Researcher: The starting design is a nanobody against a phosphopantetheine-binding protein from an unclassified Crossiella, possibly just one domain of that protein.

Target: MEMVWDARFEALLRDALDGLPEDAPLTGQAELAALGLSSIRAMALLVALEREFDVEFDVEELDADMFTSPDSLWHALSGLMSTASH

Starting design: QVQLQESGGGLEQAGDSLRLSCAASGLTLSRHDMGWFRQAPGKEREFVAYIRNRDGSTYYTNSVKGRFTISRDNAKNTVYLQMNSLKPEDTAVYYCARFLISGSPENEENYIYWGQGTQVTVSS

Backbone model:
């Protein structure tokens, strides 16, 4: 089961990765750590996502499960966008 | 701001025991996986111990198994490293950090919010 995510999300996520060619597909269950996502890159990615989508991640809600795959990260982001849309 | 602060380091004799503390502000330690690393002079920082939030399970590098114990005190928002039977080879600066990225708990690139470190020196 793959989630459909915003093209802006994919662009920012690809910028945070190191092991994915520009023309290669990014699948929803891809292991982000294997594609070069480190803690430093993950935090930079979160700042970019906060700015692009006008949301704020809670440091207590960040966990390893959120950063597992594009689907898991998109799920977390989508939840924040739903509550912030007011 | 999240800040981690290690303390409890000092000068010890071989065979002694020492307990290190990692206190946090801006972060509830009991909600997260945590780890201890150490760096000896001229060496890369290496994994020591890890504690999982979900079930409290622990993992250790081979050279400290049976001598070191990671634990936490949720009321004090503190993680500990109990170091027994100290050896000169344990001499290092000890750091605590929060495990953030899914992957090996031995890989320091998966951790964030590194503290300043506390020096442990063990003389023979």
């Amino acid at each position: 089961m793959e989630m459909v995510w915003d093209a802006r999300f994919e662009a920012l996520l690809r910028d945070a990765l190191d092991g994915l060619p520009e023309d290669a597909p990014l699948t929803g269950q891809a292991e982000l750590a294997a594609l070069g996502l480190s803690s430093i890159r993950a935090m930079a990615l979160l700042v970019a996502l906060e700015r692009e989508f006008d949301v704020e991640f809670d440091v207590e809600e960040l966990d390893a499960d959120m950063f597992t795959s594009p689907d898991s990260l998109w799920h977390a982001l989508s939840g924040l966008m739903s509550t912030a849309s007011h | 701001q999240v800040q981690l602060q290690e303390s409890g380091g000092g000068l010890e004799q071989a065979g002694d025991s020492l307990r290190l503390s990692c206190a946090a502000s801006g972060l509830t330690l009991s909600r997260h996986d945590m780890g201890w690393f150490r760096q000896a002079p001229g060496k890369e920082r290496e994994f020591v111990a890890y504690i999982r939030n979900r079930d409290g399970s622990t993992y250790y590098t081979n050279s400290v198994k049976g001598r070191f114990t990671i634990s936490r005190d949720n009321a004090k928002n503190t993680v500990y490293l109990q170091m027994n039977s100290l050896k000169p080879e344990d001499t290092a600066v000890y750091y605590c950090a929060r495990f953030l990225i899914s992957g090996s708990p031995e890989n320091e690139e998966n951790y964030i919010y590194w503290g300043q470190g506390t020096q442990v020196t063990v003389s023979s």

How does it sit?

Modeller: Every structure and binding effect here is a computed prediction, plausible but unmeasured. Numbering runs sequentially along each chain, without an antibody scheme. The binder's CDR1 meets the target's acidic Glu60 and Glu61 through Thr28, Arg31 and His32. Its CDR3 covers the target's Met43, Leu62, Ala64 and Phe67, and its backbone hydrogen-bonds to target Ser39.

Researcher: The first mutant is p.Arg98Val/p.Leu100Asp, in CDR3. Arg98 hydrogen-bonds to the backbone of target Val59 and Leu62. Leu100 rests on target Leu62 and Phe67 and shares a backbone bond with Ala64. What happens?

Modeller: The pair is predicted to be very damaging, with no reliable placement on the target. Valine cannot supply arginine's side-chain bonds, and aspartate brings charge to an oily patch. Either could be responsible. The starting design remains the incumbent, our best so far.

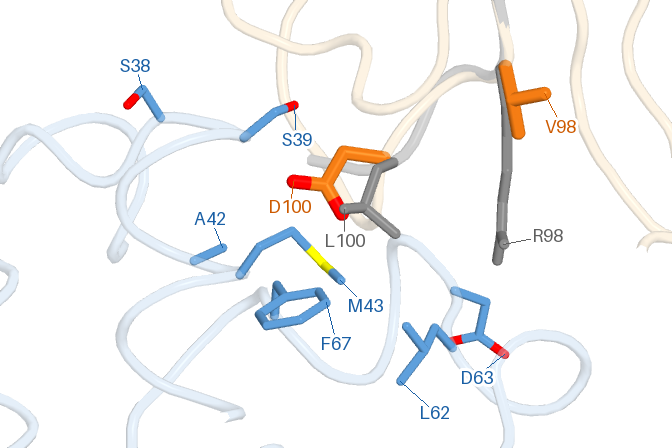
The p.Arg98Val/p.Leu100Asp mutant is overlaid on the earlier pose near Leu62 and Phe67, with old side chains gray, new ones orange and target residues blue. Here and below, any dashes link polar atoms that lie close in one sampled model; the text goes by what most predictions agree on, which may be fewer bonds.

Researcher: What about p.Ser102Pro? That CDR3 serine lies against target Ala64.

Modeller: This is expected to be a much stronger binder, and becomes the incumbent. Pro102 touches the target's Ala64, Phe67 and Thr68, while neighbouring Ile101 gains target Ala33 and Leu37. The ring probably supplies a compact nonpolar surface and steadies the loop.

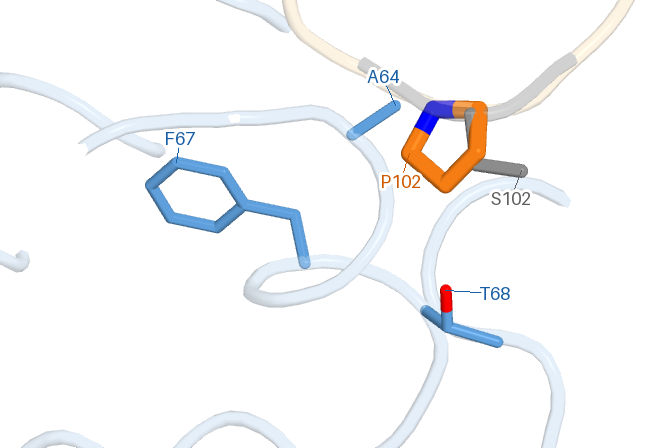
The p.Ser102Pro edit is shown with target Ala64, Phe67 and Thr68.

Researcher: Next door is p.Ile101Trp. The isoleucine nestles among target Ala33, Leu37, Ser38, Ser39 and Phe67.

Modeller: The predicted effect is strongly negative, and no dependable pose emerges. A site that encloses isoleucine so closely probably lacks room for an indole. Ile101 stays.

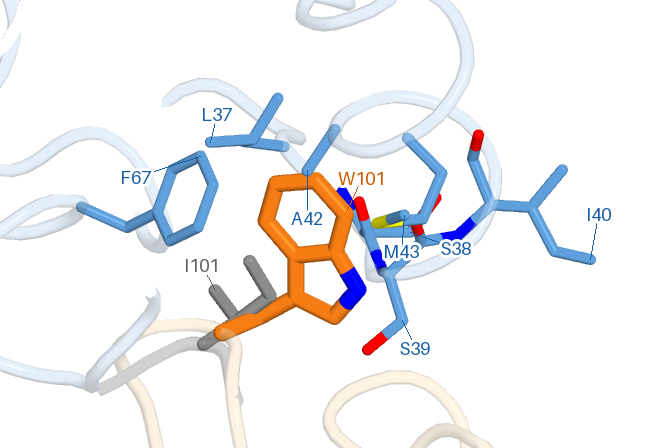
The p.Ile101Trp mutant is laid onto the earlier pose beside target Leu37, Ser39 and Phe67.

Researcher: In CDR1, His32 both touches and hydrogen-bonds to target Glu60. How does p.His32Tyr fare?

Modeller: It is expected to be a weaker binder than the incumbent. Tyrosine leans on target Glu61 instead, and the binder's Arg98 loses its bond to target Val59. The larger ring may fit this corner poorly.

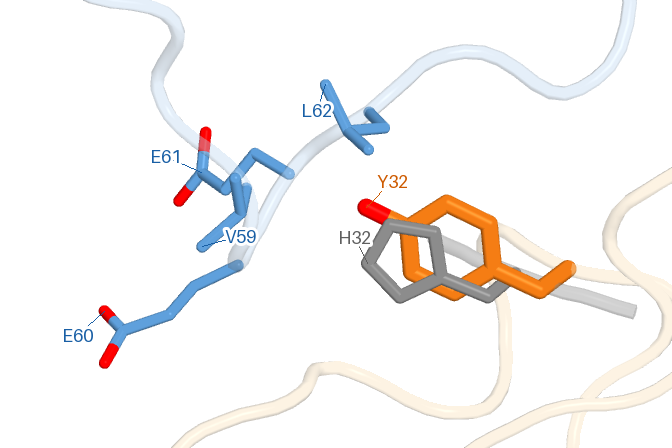
The p.His32Tyr edit appears with target Val59, Glu60, Glu61 and Leu62.

Researcher: And p.His32Lys, replacing the same partner of target Glu60?

Modeller: That is predicted to be harmful, so histidine stays. Lysine only grazes target Glu60 and Leu62, and the Arg98 bond to Val59 again disappears. A positive charge near an acid apparently achieves little unless the geometry lets them pair.

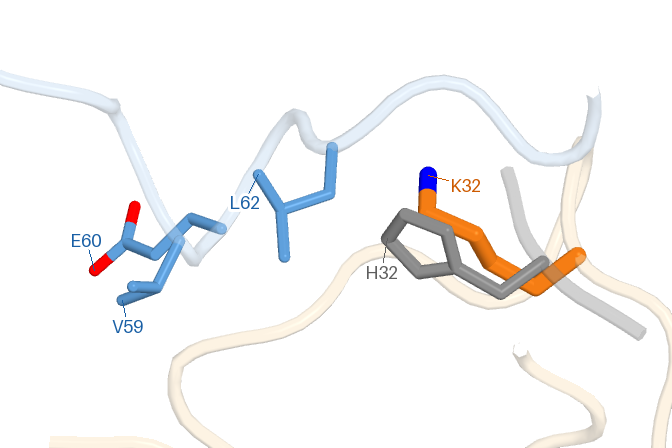
The p.His32Lys edit is drawn beside target Val59, Glu60 and Leu62.

Researcher: Then p.Leu27Glu, also in CDR1. The leucine only brushes target Val59 and Glu60.

Modeller: The incumbent stands, because the predicted effect is heavily negative. Glu27 hardly meets target Glu60, which loses its bonds to binder Thr28 and its packing with His32. Leucine may support the loop's shape, and acid beside acid could add repulsion.

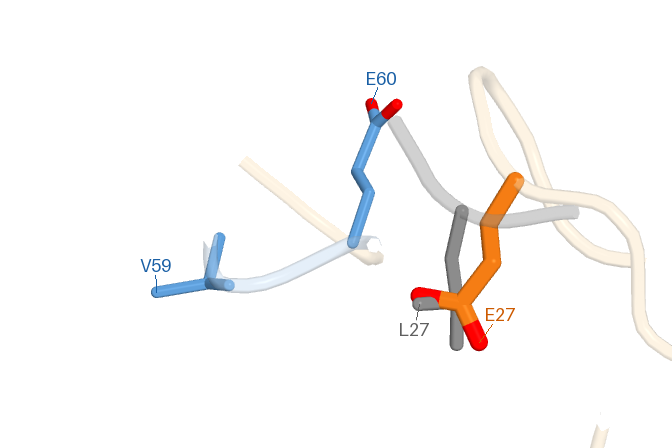
The p.Leu27Glu edit is shown near target Val59 and Glu60.

Researcher: What does p.Glu109His do? This CDR3 residue bonds to target Ser39 through its backbone.

Modeller: It is predicted to be harmless but no advance, so Glu109 is kept. Histidine makes the same backbone bonds, although binder Asn110 loses its own to Ser39. A main-chain contact presumably leaves some freedom in the side chain.

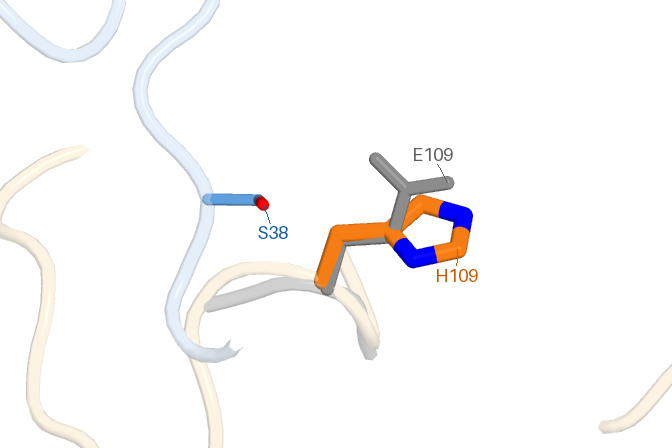
The p.Glu109His edit appears beside target Ser38.

Researcher: Consider p.Arg31Met/p.Leu100Ile. In the incumbent, Arg31 lies against target Glu60, and Leu100 against target Ser39, Leu62 and Phe67.

Modeller: This mutant is expected to be a far weaker binder and is dropped. Met31 scarcely reaches Glu60. Ile100 keeps leucine's partners and adds target Asp63, while binder Asn110 loses its Ser39 bond. Removing positive charge near the acids or branching beside the CDR3 backbone could each hurt, and the two can't be separated.

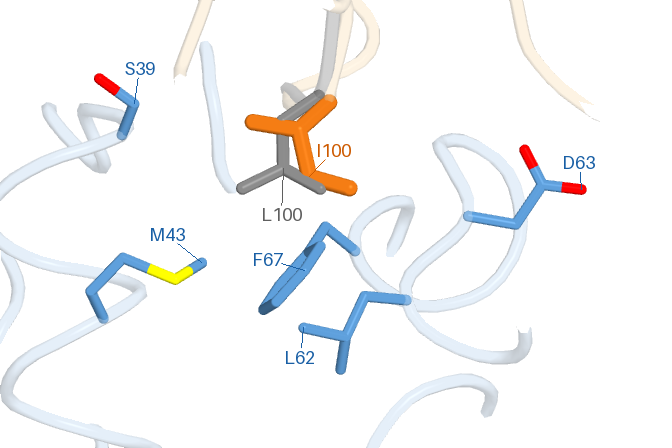
The p.Leu100Ile edit is shown with target Ser39, Met43, Leu62, Asp63 and Phe67.

Researcher: Asn110 in CDR3 bonds to target Ser39 through its backbone. What comes of p.Asn110Tyr?

Modeller: The edit is predicted to be advantageous and joins Pro102 in the incumbent. Tyr110 trades that bond for packing on target Ala33, and binder Arg31 gains a bond to the backbone of target Glu60. The ring likely extends the nonpolar contact beside Ile101.

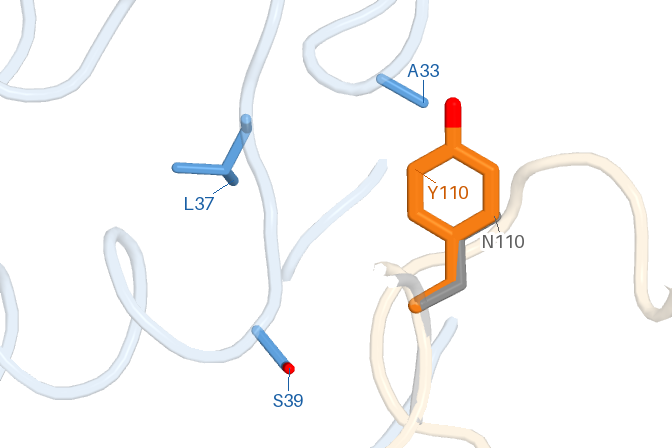
The p.Asn110Tyr edit is drawn with target Ala33, Leu37 and Ser39.

Researcher: Now p.Pro102Asp, where proline sits on target Ala64, Phe67 and Thr68.

Modeller: It is predicted to be severely damaging. Aspartate keeps Ala64 and hydrogen-bonds to Thr68, and binder Leu100 gains target Met43. But position 102 loses Phe67 and puts a negative charge close to target Asp65. That repulsion and the missing ring probably outweigh the gains.

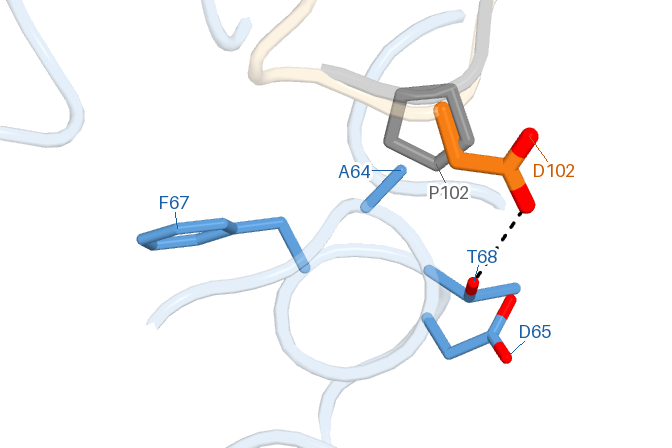
The p.Pro102Asp edit appears among target Ala64, Asp65, Phe67 and Thr68.

Researcher: And p.Pro102Phe, on that same Ala64, Phe67 and Thr68 surface?

Modeller: The predicted effect is sharply negative, so proline stays. Phenylalanine touches only Ala64. Elsewhere, binder Arg31 forms a salt bridge with target Glu60, and binder Phe99 and Leu100 engage Ala64, without making up the loss. Proline's shape and rigidity seem to matter beyond hydrophobicity.

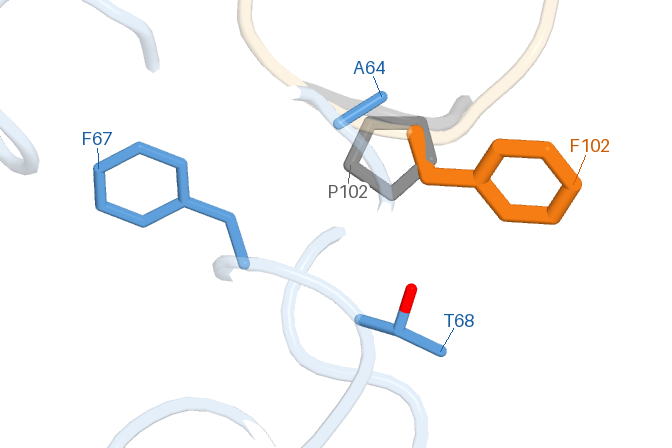
The p.Pro102Phe edit is shown against target Ala64, Phe67 and Thr68.

Researcher: What of p.His32Gln? The histidine still packs against target Glu60 and bonds to it.

Modeller: Glutamine is predicted to be tolerated, with no real gain, and isn't adopted. It only skims target Glu60 and Leu62. Binder Thr28 and Arg31 lose their bonds to Glu60, while framework Val2 gains contact with it. Those bonds therefore look dispensable here, and the contacts don't fully explain why glutamine does better than tyrosine or lysine.

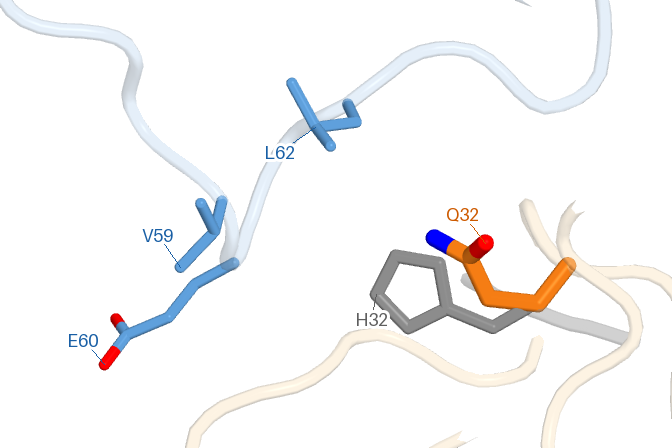
The p.His32Gln edit is drawn near target Val59, Glu60 and Leu62.

Researcher: In CDR3, we have p.Tyr111Asn/p.Ile112Val. Tyr111 bonds to target Ser39 through its backbone, and Ile112 touches target Met43.

Modeller: Together they are predicted to be very harmful, leaving no trustworthy pose, so the incumbent holds. Losing the aromatic ring might unsettle the loop, or valine might cover Met43 less well. This mutant alone cannot say.

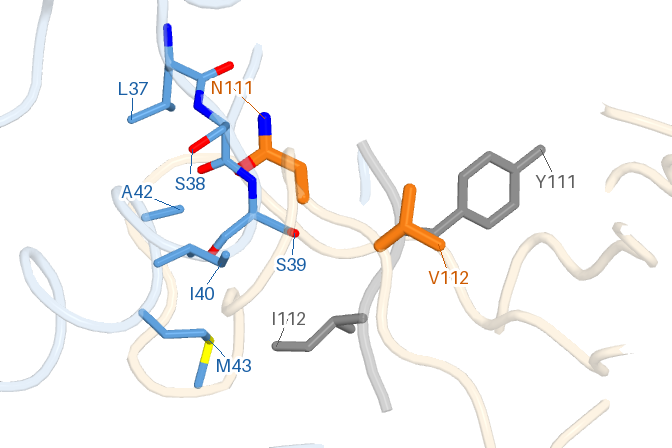
The p.Tyr111Asn/p.Ile112Val mutant is overlaid on the earlier pose near target Ser39 and Met43.

Researcher: How about p.Arg98Lys/p.Tyr111Trp? Arg98 bonds to the backbone of target Val59 and Leu62 and also packs on Leu62. Tyr111 has its backbone bond to target Ser39.

Modeller: This is expected to be a stronger binder, and both edits enter the incumbent. Lys98 retains just the Leu62 bond, Trp111 keeps the Ser39 bond, and binder Arg31 lets go of target Glu60. The contacts don't account for the gain, and neither edit can be credited alone. The pair does preserve a positive donor and an aromatic ring.

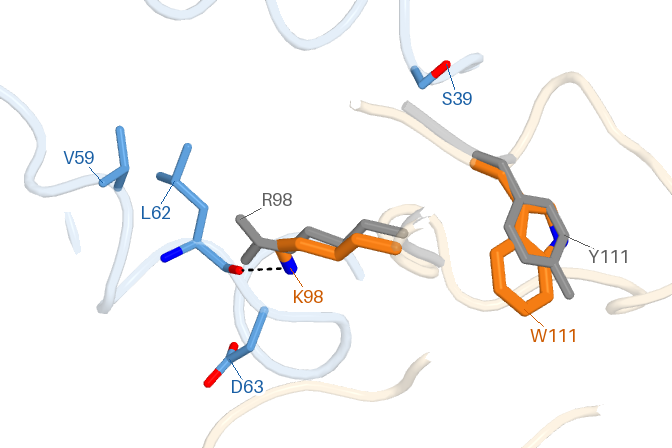
The p.Arg98Lys/p.Tyr111Trp edits are shown with target Ser39, Val59, Leu62 and Asp63.

Researcher: In CDR1, Thr28 bonds to target Glu60 through both backbone and side chain. What does p.Thr28Tyr give?

Modeller: The predicted effect is neutral, and threonine stays. Tyrosine keeps the backbone bond and lies against Glu60, as binder Arg31 now does too. Packing seems to compensate for the lost side-chain bond.

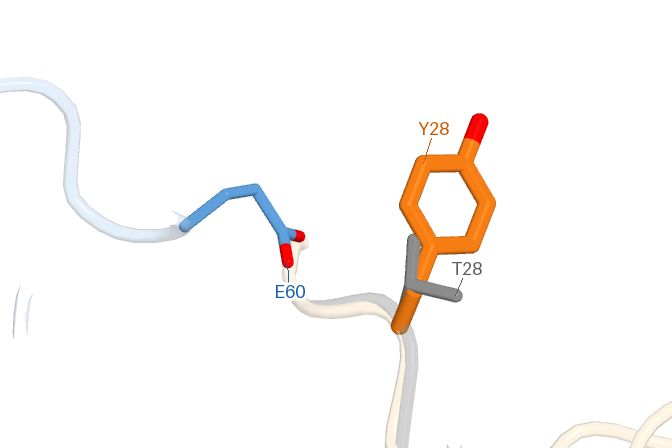
The p.Thr28Tyr edit appears beside target Glu60.

Researcher: And p.Ile112Val by itself, at the contact with target Met43?

Modeller: It is predicted to be harmless, though no better, so Ile112 remains. Valine still touches Met43, and binder Tyr113 joins it. That points to p.Tyr111Asn as the likelier problem in the earlier pair, although the incumbent has changed since.

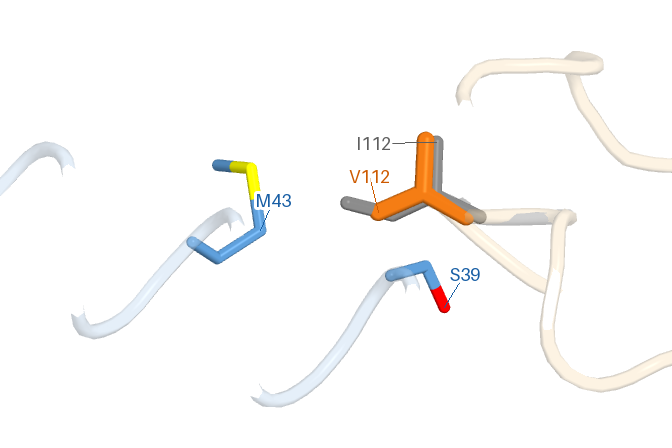
The p.Ile112Val edit is drawn with target Ser39 and Met43.

Researcher: Take p.Leu27Pro/p.Gly103Asp. Leu27 lightly touches target Val59 and Glu60, and Gly103 in CDR3 just reaches target Ala33.

Modeller: A much weaker binder is expected, and neither edit is kept. The nanobody adopts a different pose, where neither new residue holds a lasting contact. Proline could distort CDR1, or aspartate could disturb the CDR3 turn.

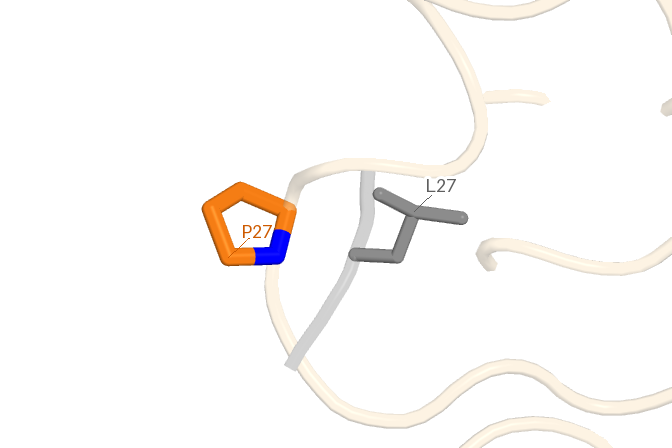
The p.Leu27Pro edit is shown with the old binder laid onto the new pose and no target residue near enough to draw.

Researcher: What about p.Leu27Ser, at that same glancing contact with target Val59 and Glu60?

Modeller: It is predicted to be highly damaging, with no convincing placement, so Leu27 stays. Serine is uncharged, so repulsion cannot explain all the losses at this position. More likely, leucine's nonpolar bulk holds CDR1 in shape.

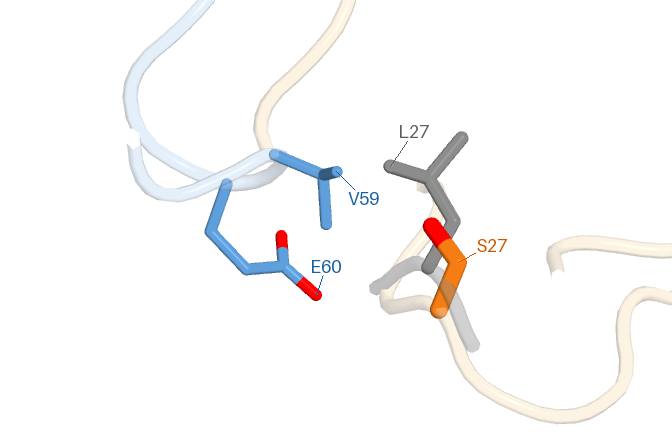
The p.Leu27Ser mutant is laid onto the earlier pose near target Val59 and Glu60.

Researcher: Which design is best overall?

Modeller: The incumbent carrying p.Arg98Lys/p.Ser102Pro/p.Asn110Tyr/p.Tyr111Trp. It is expected to be a far stronger binder than the start, and its interface is confidently modelled. At the edges, binder Arg31 forms a salt bridge with target Glu61, and Arg54 in CDR2 with target Asp65.

Final design: QVQLQESGGGLEQAGDSLRLSCAASGLTLSRHDMGWFRQAPGKEREFVAYIRNRDGSTYYTNSVKGRFTISRDNAKNTVYLQMNSLKPEDTAVYYCAKFLIPGSPENEEYWIYWGQGTQVTVSS

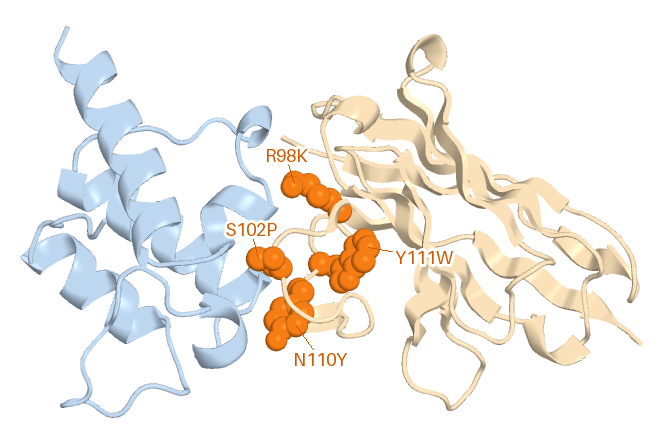
The whole final complex shows the target in pale blue, the binder in pale orange and side chains changed from the start as orange spheres.

Researcher: So what does this target want from a binder?

Modeller: The predictions favor a closely fitted, nonpolar CDR3 around target Phe67: leucine at binder position 100, isoleucine at 101 and proline at 102. Tyrosine at 110 covers target Ala33, and isoleucine or valine at 112 meets target Met43. The binder's backbone at 109 and 111 holds target Ser39, with some side-chain freedom at 109 and an aromatic apparently preferred at 111. A positive donor at 98 suits the backbone of target Leu62.

Facing target Glu60 and Glu61, they favor keeping Arg31, with histidine or glutamine at 32 and threonine or tyrosine at 28, supported by Leu27. They argue against bulky aromatics at 101 or 102, an acid near target Asp65, tyrosine or lysine at 32, and polar replacements for Leu27, however little it touches the target.